Engineer: The target is an archaeal 4-vinyl reductase 4VR domain-containing protein, possibly just one domain of it: MEIDEINEDILNDINKNIQNDSSNIKSLKGFEIICESMVYKILDIFGKNSLLSMLYQTGSGPGEVIAKRIKEKHNKEEFGIFEALEILMTELKDFYSIQIREVQLNSDQTRIIIENFCFLREPSKRREKLQPGKAFCRVNKGYFETAFRKLLGNKVKKIEINFLHDDPEKNVCVEEMIFYHNSDKV

The starting design is a 68-residue minibinder: MLEEIKKLFEEIAELASKIVSKAKVKLFEYFLEAVYKHLQNSSEDQKKEFKEFLKEIKTVLKVLVKNN

Backbone model:
Amino acid sequence: MEIDEINEDILNDINKNIQNDSSNIKSLKGFEIICESMVYKILDIFGKNSLLSMLYQTGSGPGEVIAKRIKEKHNKEEFGIFEALEILMTELKDFYSIQIREVQLNSDQTRIIIENFCFLREPSKRREKLQPGKAFCRVNKGYFETAFRKLLGNKVKKIEINFLHDDPEKNVCVEEMIFYHNSDKV
Amino acid sequence: MLEEIKKLFEEIAELASKIVSKAKVKLFEYFLEAVYKHLQNSSEDQKKEFKEFLKEIKTVLKVLVKNN
């Protein structure tokens, strides 16, 4: 019976039908899976709050570095909100594609609604615990809050960056950036 | 045990540098540093379990580097 006997011709035909293309199995994709495994293991051992703290710190480190680099490159210590946002978006084009959806300005705050496609979006879409707006958006929060804090100086007293919702039609995360003005400056 | 974990992190980061860009390795190193800081205050059982997991990660990364 043919099913009970496997020879080289049958194996070759099976391999062709599987459409095995090692070019689709990239080392980069494997590394992404490893990062996901590490996140799940941290969640299992240490719990969600510890994971979120680690992810925030993961972002805040490079946030400090980029702010320092921007200050040195532009030979200035303090930037406007939109000036800083534009420079950050330019510097980060390899990791984030950001578009401003809306700006809400009043005397107390500047609120910017953005559409953000980031390097973590695709890995997180297929994982229940890693869905957009969950663990991985904490890295973005740490990064941008830290970078803006360093770049804006005394212009703002507080910065909050929050996930609002997923936008699957545009394949982006919708996020808010809230800059609370200093009482005597805007 | 923390020294063993730190050496594992260094080895894992070196292996990752052969797979992804320098910028992405640096972000990964920030992640490992954040984990390391947390481990300093964790229980010995948590440290041991995570260390054994890192050995598995190192093994998988070696395979990925070979296949790259």
């Amino acid at each position: 019976m043919e099913i009970d006997e496997i020879n080289e011709d049958i194996l070759n035909d099976i391999n062709k039908n599987i459409q095995n293309d090692s070019s689709n199995i990239k080392s980069l994709k494997g590394f992404e899976i490893i990062c996901e495994s590490m996140v799940y293991k941290i969640l299992d051992i240490f719990g969600k709050n510890s994971l979120l703290s680690m992810l925030y710190q993961t972002g805040s480190g490079p946030g400090e570095v980029i702010a320092k680099r921007i200050k040195e490159k532009h030979n200035k210590e303090e930037f406007g909100i939109f000036e800083a946002l534009e420079i950050l978006m330019t510097e980060l084009k390899d990791f984030y594609s950001i578009q401003i959806r809306e700006v809400q300005l009043n005397s107390d705050q500047t609120r910017i609604i953005i559409e953000n496609f980031c390097f973590l979006r695709e890995p997180s879409k297929r994982r229940e615990k890693l869905q957009p707006g969950k663990a991985f958006c904490r890295v973005n929060k740490g990064y941008f809050e830290t970078a803006f804090r360093k770049l804006l100086g005394n212009k703002v007293k507080k910065i909050e960056i929050n996930f609002l919702h997923d936008d699957p039609e545009k394949n982006v995360c919708v996020e808010e950036m809230i800059f609370y003005h200093n009482s005597d400056k805007v | 045990m923390l020294e063993e974990i730190k050496k594992l992190f260094e080895e894992i980061a070196e292996l990752a540098s052969k797979i992804v860009s320098k910028a992405k390795v640096k972000l990964f190193e920030y992640f490992l540093e954040a984990v390391y800081k947390h481990l300093q205050n964790s229980s010995e059982d948590q440290k041991k379990e995570f260390k054994e997991f890192l050995k598995e990660i190192k093994t998988v990364l070696k395979v990925l580097v070979k296949n790259n």

Where do they meet?

Analyst: On a mostly helical, hydrophobic surface. The binder's second helix lies across target Phe31, Met38, Met54 and Thr58, while its third follows target Ile34, Lys41 and Ile45. Every structure and outcome here reflects a computed view of the interface, not a laboratory measurement. I mark the target's residues as such; all others are the binder's.

Engineer: With the start as our working design, does p.Leu32Trp/p.Ala34His/p.Phe53Tyr change its hold on the target?

Analyst: Yes, it is predicted to lose much of its hold. His34 and Tyr53 add hydrogen bonds, but Trp32 finds no steady partner and His38 loses its bond to target Ser50. Burying polar groups may cost more than the new bonds repay, though no substitution is isolated.

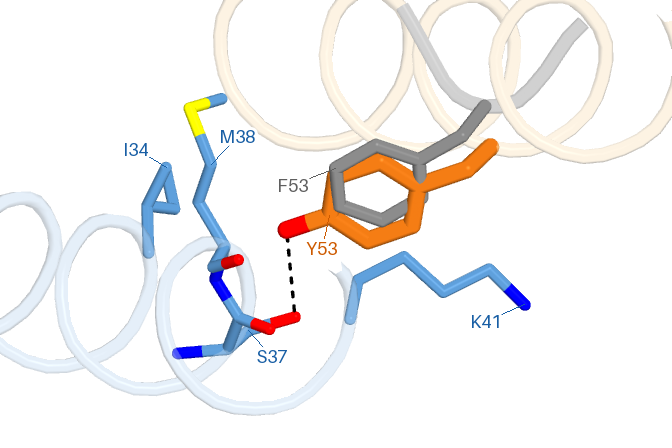
The p.Phe53Tyr site, with the old side chain gray, the new one orange, and target Ser37, Met38 and Lys41 blue. Throughout, dashed lines are the polar contacts of just the one model drawn; the text goes by what most predictions agree on, which may be fewer bonds.

Engineer: Will the target be bound less tightly after p.Phe28Gln/p.Leu39Ile?

Analyst: Yes, less tightly, by prediction. Phe28 rests against target Phe31, Cys35 and Met38, whereas glutamine reaches only the first. Ile39 still meets target Phe46, so the lost ring is the likelier cause.

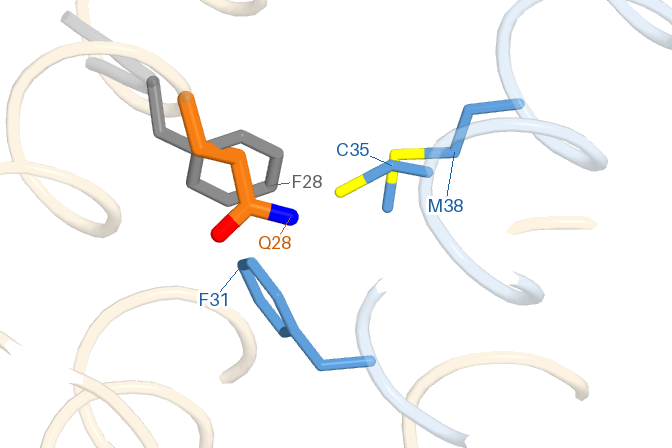
The p.Phe28Gln substitution beside target Phe31, Cys35 and Met38.

Engineer: Is p.Ile19Val/p.His38Phe/p.Phe50Leu likely to make the binder stickier?

Analyst: No, predicted binding is about unchanged. Phe38 gives up the hydrogen bond to target Ser50 but still lies against it, Leu50 keeps target Ile45 while losing target Ile42, and Val19 adds a backbone bond to target Ser27. The working design stays.

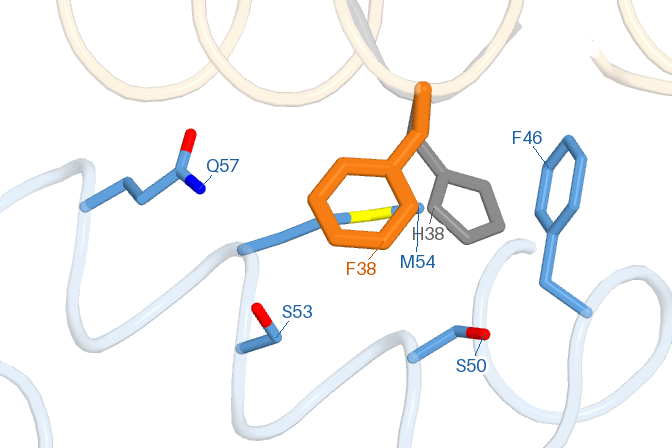
The p.His38Phe substitution near target Phe46, Ser50 and Met54.

Engineer: Would switching to p.Ala16Met/p.Phe28Leu/p.Phe50Tyr improve our hit?

Analyst: No, it is a predicted setback. Met16 and Tyr50 broaden their contacts, but Leu28 retains only target Met38. Both replacements of Phe28 shrink its reach, suggesting that a broad ring suits this patch, although Tyr50's hydroxyl could also cost something.

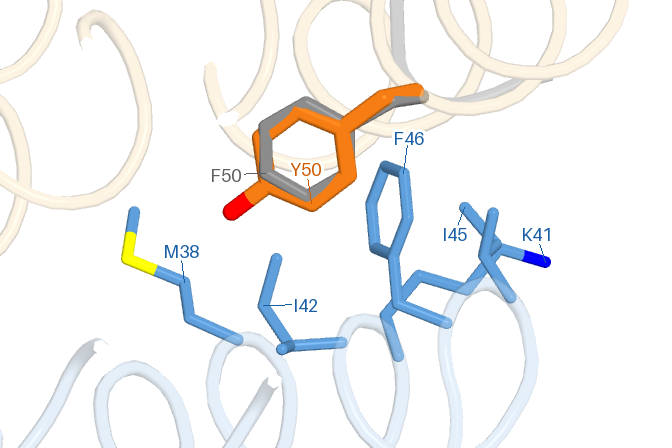
The p.Phe50Tyr substitution among target Lys41, Ile42 and Ile45.

Engineer: Assess whether p.Val25Ala/p.His38Asn/p.Glu49Lys damages binding.

Analyst: It doesn't; modelled binding is stable. Position 25 has no steady contact, Asn38 keeps only target Met54, and Lys49 forfeits the salt bridge to target Lys41. Those polar links may be dispensable, or extra packing by Ser42 and Phe50 may compensate. Nothing carries forward.

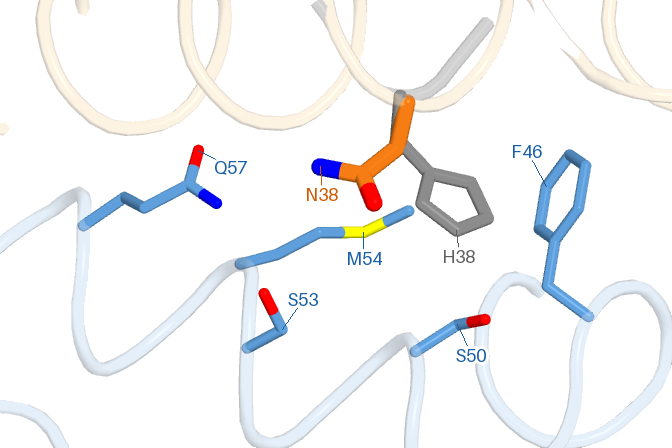
The p.His38Asn substitution with target Phe46, Ser50 and Met54.

Engineer: If we swap in p.Phe50His/p.Leu61Glu, does the binder hold on any differently?

Analyst: Yes, its predicted hold is far weaker. No reliable bound arrangement emerges, so there are no new contacts to read. Phe50 normally covers target Ile42 and Ile45, and Leu61 meets target Ile34. Polar or charged groups presumably suit those greasy side chains poorly.

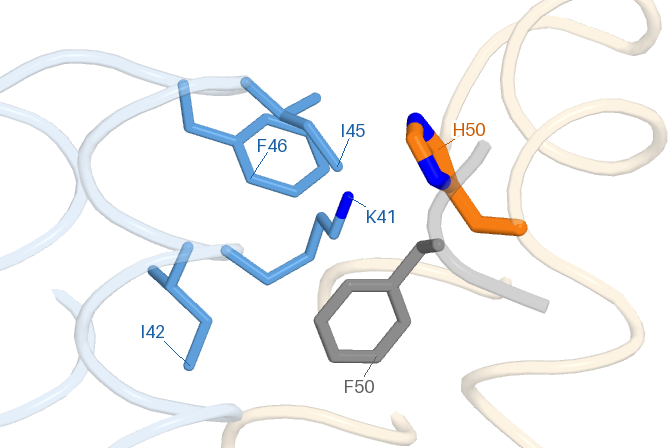
The p.Phe50His substitution with target Ile42, Ile45 and Phe46.

Engineer: Is the target bound less tightly after p.Leu39Gln/p.Glu49Ile?

Analyst: Yes, looser binding is expected. Gln39 still meets target Phe46, and Ile49 keeps target Ile45 without the salt bridge. An earlier design loses that bridge harmlessly, so I suspect the polar amide against an aromatic ring, though either substitution could contribute.

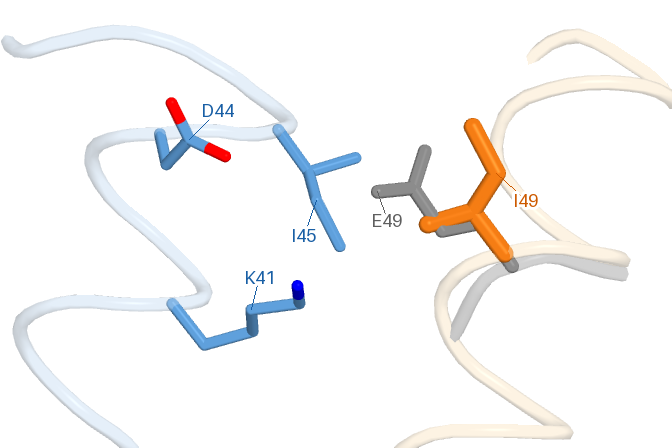
The p.Glu49Ile substitution beside target Lys41, Asp44 and Ile45.

Engineer: Should p.Ala16Val/p.Lys24Arg make the binder stickier?

Analyst: No, it is modelled as about equally sticky. Val16 stays on target Phe31 and Arg24 reaches target Leu28, but Ala23 and Leu27 slip off target Phe95 and Phe119. Gains and losses seem to cancel, and we keep the starting design.

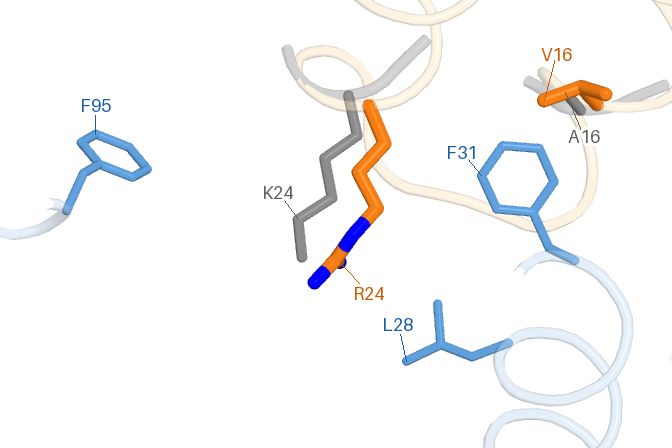
The p.Ala16Val/p.Lys24Arg substitutions near target Leu28, Phe31 and Phe95.

Engineer: Would p.Phe9Met/p.Val20Trp/p.Lys24Tyr improve on the working design?

Analyst: Yes, it is a predicted improvement. In the binder's loop, Val20 meets only target Phe31; tryptophan adds target Leu28 and Ile34, plus a hydrogen bond to the backbone of target Lys29. Early in the second helix, Lys24 merely grazes target Phe95, whereas tyrosine spans target Leu28, Phe31, Phe119 and Leu120 and bonds to the backbone of target Phe119. Both rings plausibly bury more hydrophobic surface. Met9 makes no steady contact. All three enter the working design.

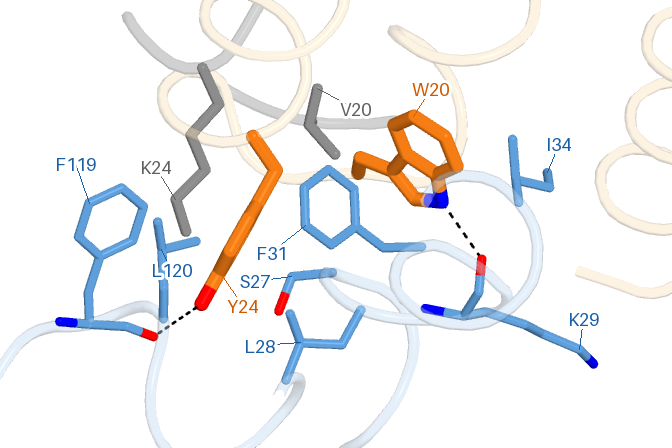
The p.Val20Trp/p.Lys24Tyr substitutions among target Leu28, Phe31, Ile34 and Phe119.

Engineer: Assess whether p.Trp20Val/p.Val35Ile/p.Phe53Val damages that design's binding.

Analyst: It does; predicted binding suffers. Val20 loses target Ile34 and the backbone bond, while Val53 keeps target Lys41 but leaves target Ser37 and Met38. Position 35 retains its partners, which points to the two missing rings.

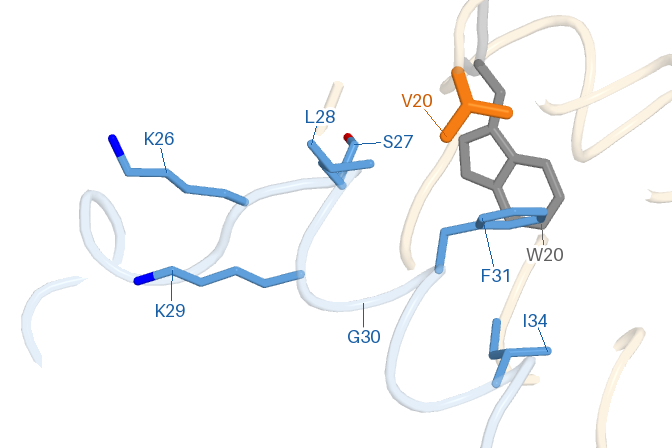
The p.Trp20Val substitution near target Leu28, Lys29, Phe31 and Ile34.

Engineer: Does the binder hold on differently with p.Ala23Ser/p.Leu27Ile/p.Ile57Arg?

Analyst: Not really; the computed hold is much the same. Ser23 keeps target Phe95 and Ile27 keeps target Leu120. Arg57 leaves target Ile34 and just brushes target Ser37, and the contacts don't explain why that is tolerated. These substitutions are not retained.

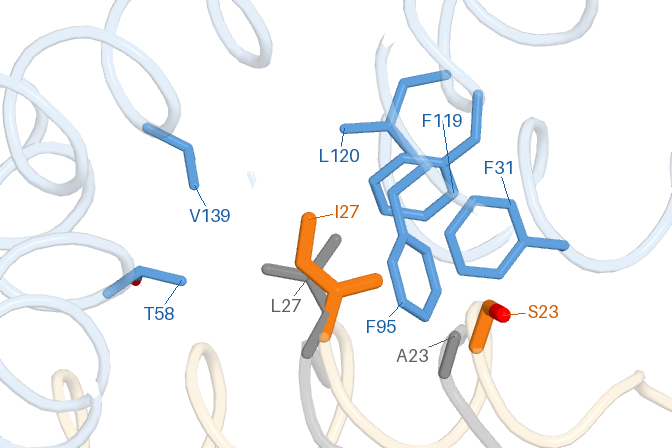
The p.Ala23Ser/p.Leu27Ile substitutions beside target Phe95, Phe119 and Leu120.

Engineer: Will p.Trp20Val/p.Tyr24Arg leave the target less tightly bound?

Analyst: Yes, less tightly in the prediction. Val20 touches only target Phe31, Arg24 only target Leu28, and both hydrogen bonds to the target's backbone disappear. Met9 remains, supporting the idea that the earlier gain comes from one or both rings.

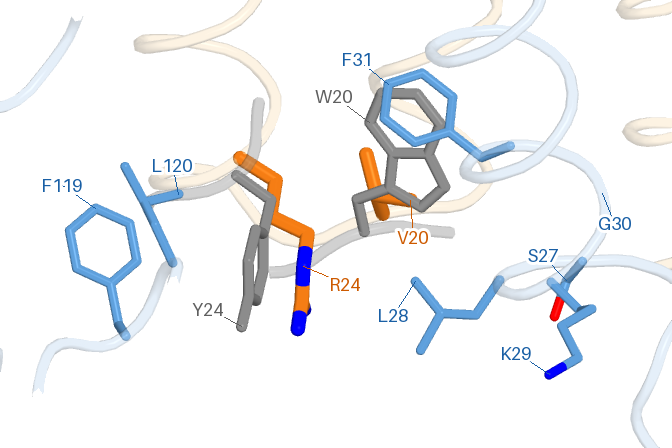
The p.Trp20Val/p.Tyr24Arg substitutions with target Leu28, Phe31, Phe119 and Leu120.

Engineer: Is p.Trp20Phe/p.Ala34Ser likely to give a stickier binder?

Analyst: No, it is expected to be less sticky. Phe20 still covers target Phe31 and Ile34 but lacks tryptophan's hydrogen-bond donor. Ser34 adds a bond to the backbone of target Met54, yet puts a hydroxyl into a packed spot. Either change could be responsible.

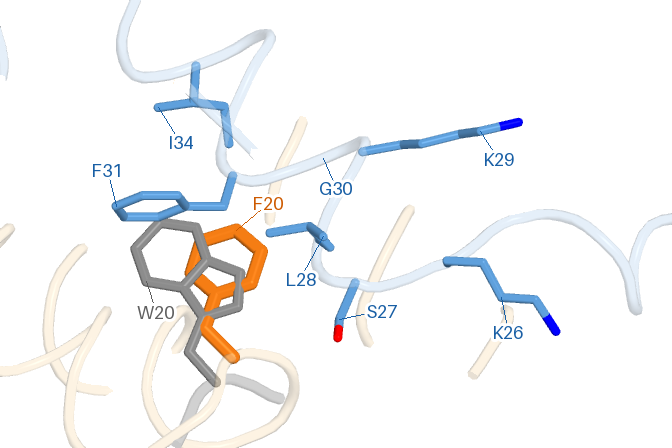
The p.Trp20Phe substitution near target Lys29, Gly30, Phe31 and Ile34.

Engineer: Would trading the working design for p.Trp20Val/p.Tyr24Lys/p.Glu49Ile improve our hit?

Analyst: No, the prediction is a setback. Val20 retreats to target Phe31 and Lys24 scarcely reaches target Leu28, leaving the target's Phe119 and Leu120 behind. Ile49 preserves the contact with target Ile45, so lost aromatic packing is again the simplest reading.

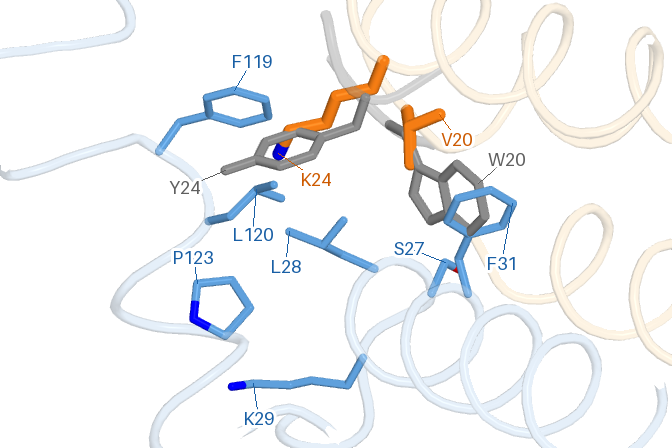
The p.Trp20Val/p.Tyr24Lys substitutions among target Leu28, Phe31, Phe119 and Leu120.

Engineer: Assess whether p.Trp20Ile/p.Phe53Ile harms binding.

Analyst: It does; modelled binding suffers badly. Ile20 keeps only target Phe31, and Ile53 exchanges target Ser37 and Met38 for target Ile45. Tyr24, though unchanged, also loses target Leu28 and Phe31. Hydrophobicity alone apparently cannot replace the size and shape of these rings.

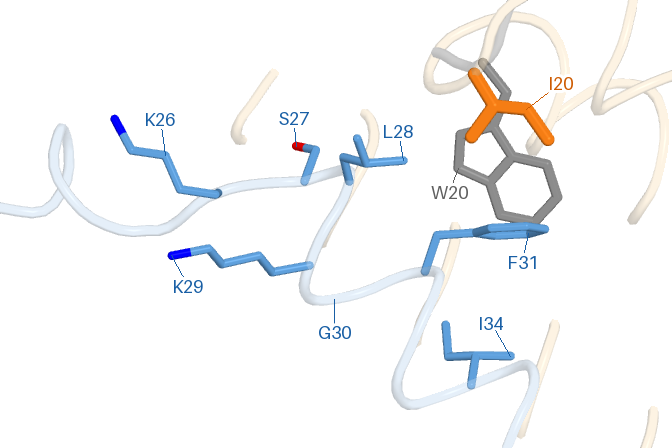
The p.Trp20Ile substitution beside target Leu28, Phe31 and Ile34.

Engineer: If we swap in p.Glu49Lys/p.Leu64Arg, does the hold change?

Analyst: Yes, it is predicted to hold on better. In the third helix, Lys49 keeps target Ile45 and removes a negative charge near target Asp44, while Arg64 settles against target Gly30, which leucine only skims. Tyr24 also gains target Pro123. Reduced repulsion may help, but Lys49 appears in an earlier design with no gain, so it cannot take sole credit. Both join the working design.

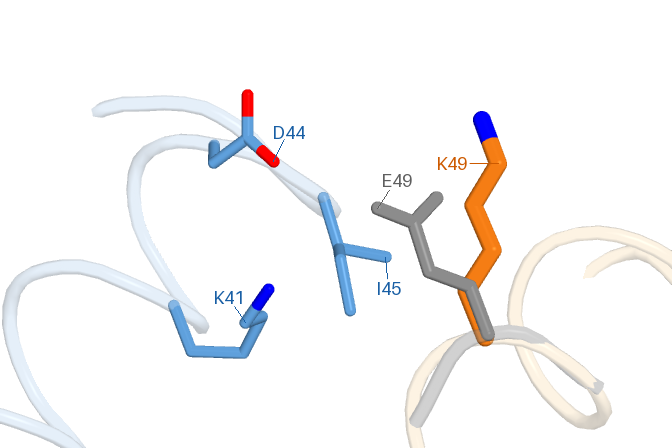
The p.Glu49Lys substitution with target Lys41, Asp44 and Ile45.

Engineer: Will the target be bound less tightly after p.Leu27Gln/p.Phe31Ser/p.Asn68Lys?

Analyst: Yes, far less tightly, as modelled. The binder's Phe31 sits among target Met38, Ile42, Leu55 and Thr58, and serine keeps only the last, probably leaving a hydrophobic cavity. Gln27 shifts from target Leu120 to target Phe119 and may contribute. Position 68 has no steady contact either way.

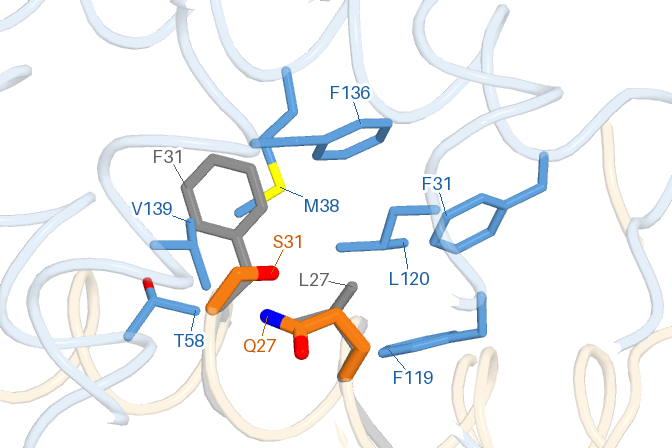
The p.Leu27Gln/p.Phe31Ser substitutions near target Met38, Thr58, Phe119 and Leu120.

Engineer: Is p.Trp20Val/p.Val60Ile likely to make it stickier?

Analyst: No, less sticky is the prediction. Val20 loses target Gly30 and Ile34, and Tyr24 comes away from target Phe31 and Pro123. Position 60 has little contact to lose, so this points to tryptophan's bulk, which may also help position Tyr24.

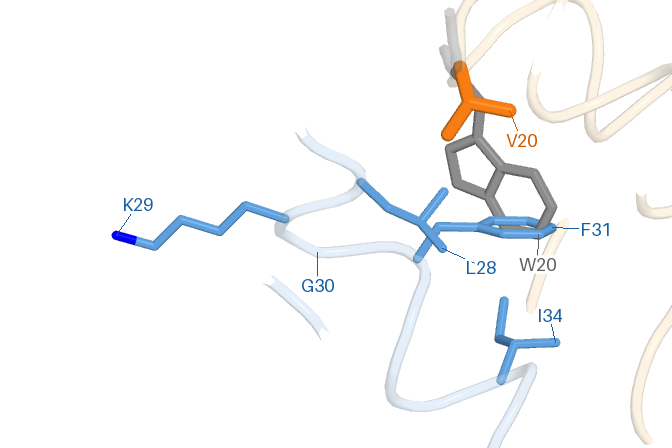
The p.Trp20Val substitution beside target Gly30, Phe31 and Ile34.

Engineer: Which design is best overall?

Analyst: The one carrying p.Phe9Met/p.Val20Trp/p.Lys24Tyr/p.Glu49Lys/p.Leu64Arg. It has a confidently modelled interface and is predicted to bind far better than the start. Its sequence is: MLEEIKKLMEEIAELASKIWSKAYVKLFEYFLEAVYKHLQNSSEDQKKKFKEFLKEIKTVLKVRVKNN

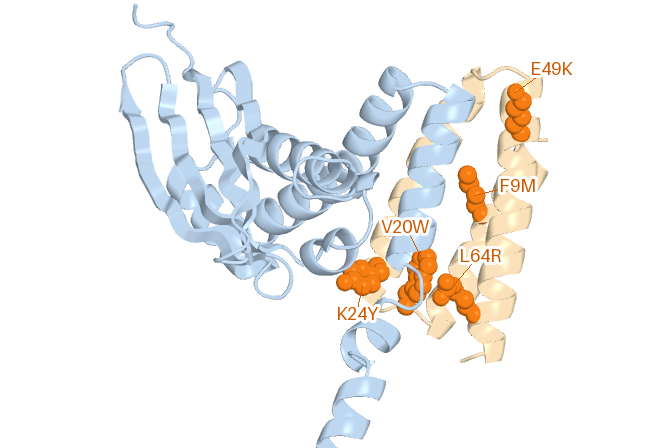
The whole final complex, with the target pale blue, the binder pale orange, and side chains that differ from the start as orange spheres.

Engineer: What does this target want from a binder?

Analyst: The predictions favor broad aromatic coverage. Trp20 and Tyr24 gather around target Phe31, with the tyrosine reaching the loop at target Phe119 and Leu120. The binder's Phe28, Phe31 and Phe53 surround target Met38. Hydrophobic side chains at 39, 50 and 61 appear to suit target Phe46, Ile45 and Ile34, and Lys49 with Arg64 is favored as a pair. Positions 23, 38 and 57 seem more forgiving.

The predictions disfavor shrinking the rings at 20, 24, 28, 31 and 53, or placing polar groups on the hydrophobic patches, and extra hydrogen bonds alone do not assure a gain. Since the substitutions come in groups, each single-position preference remains an inference.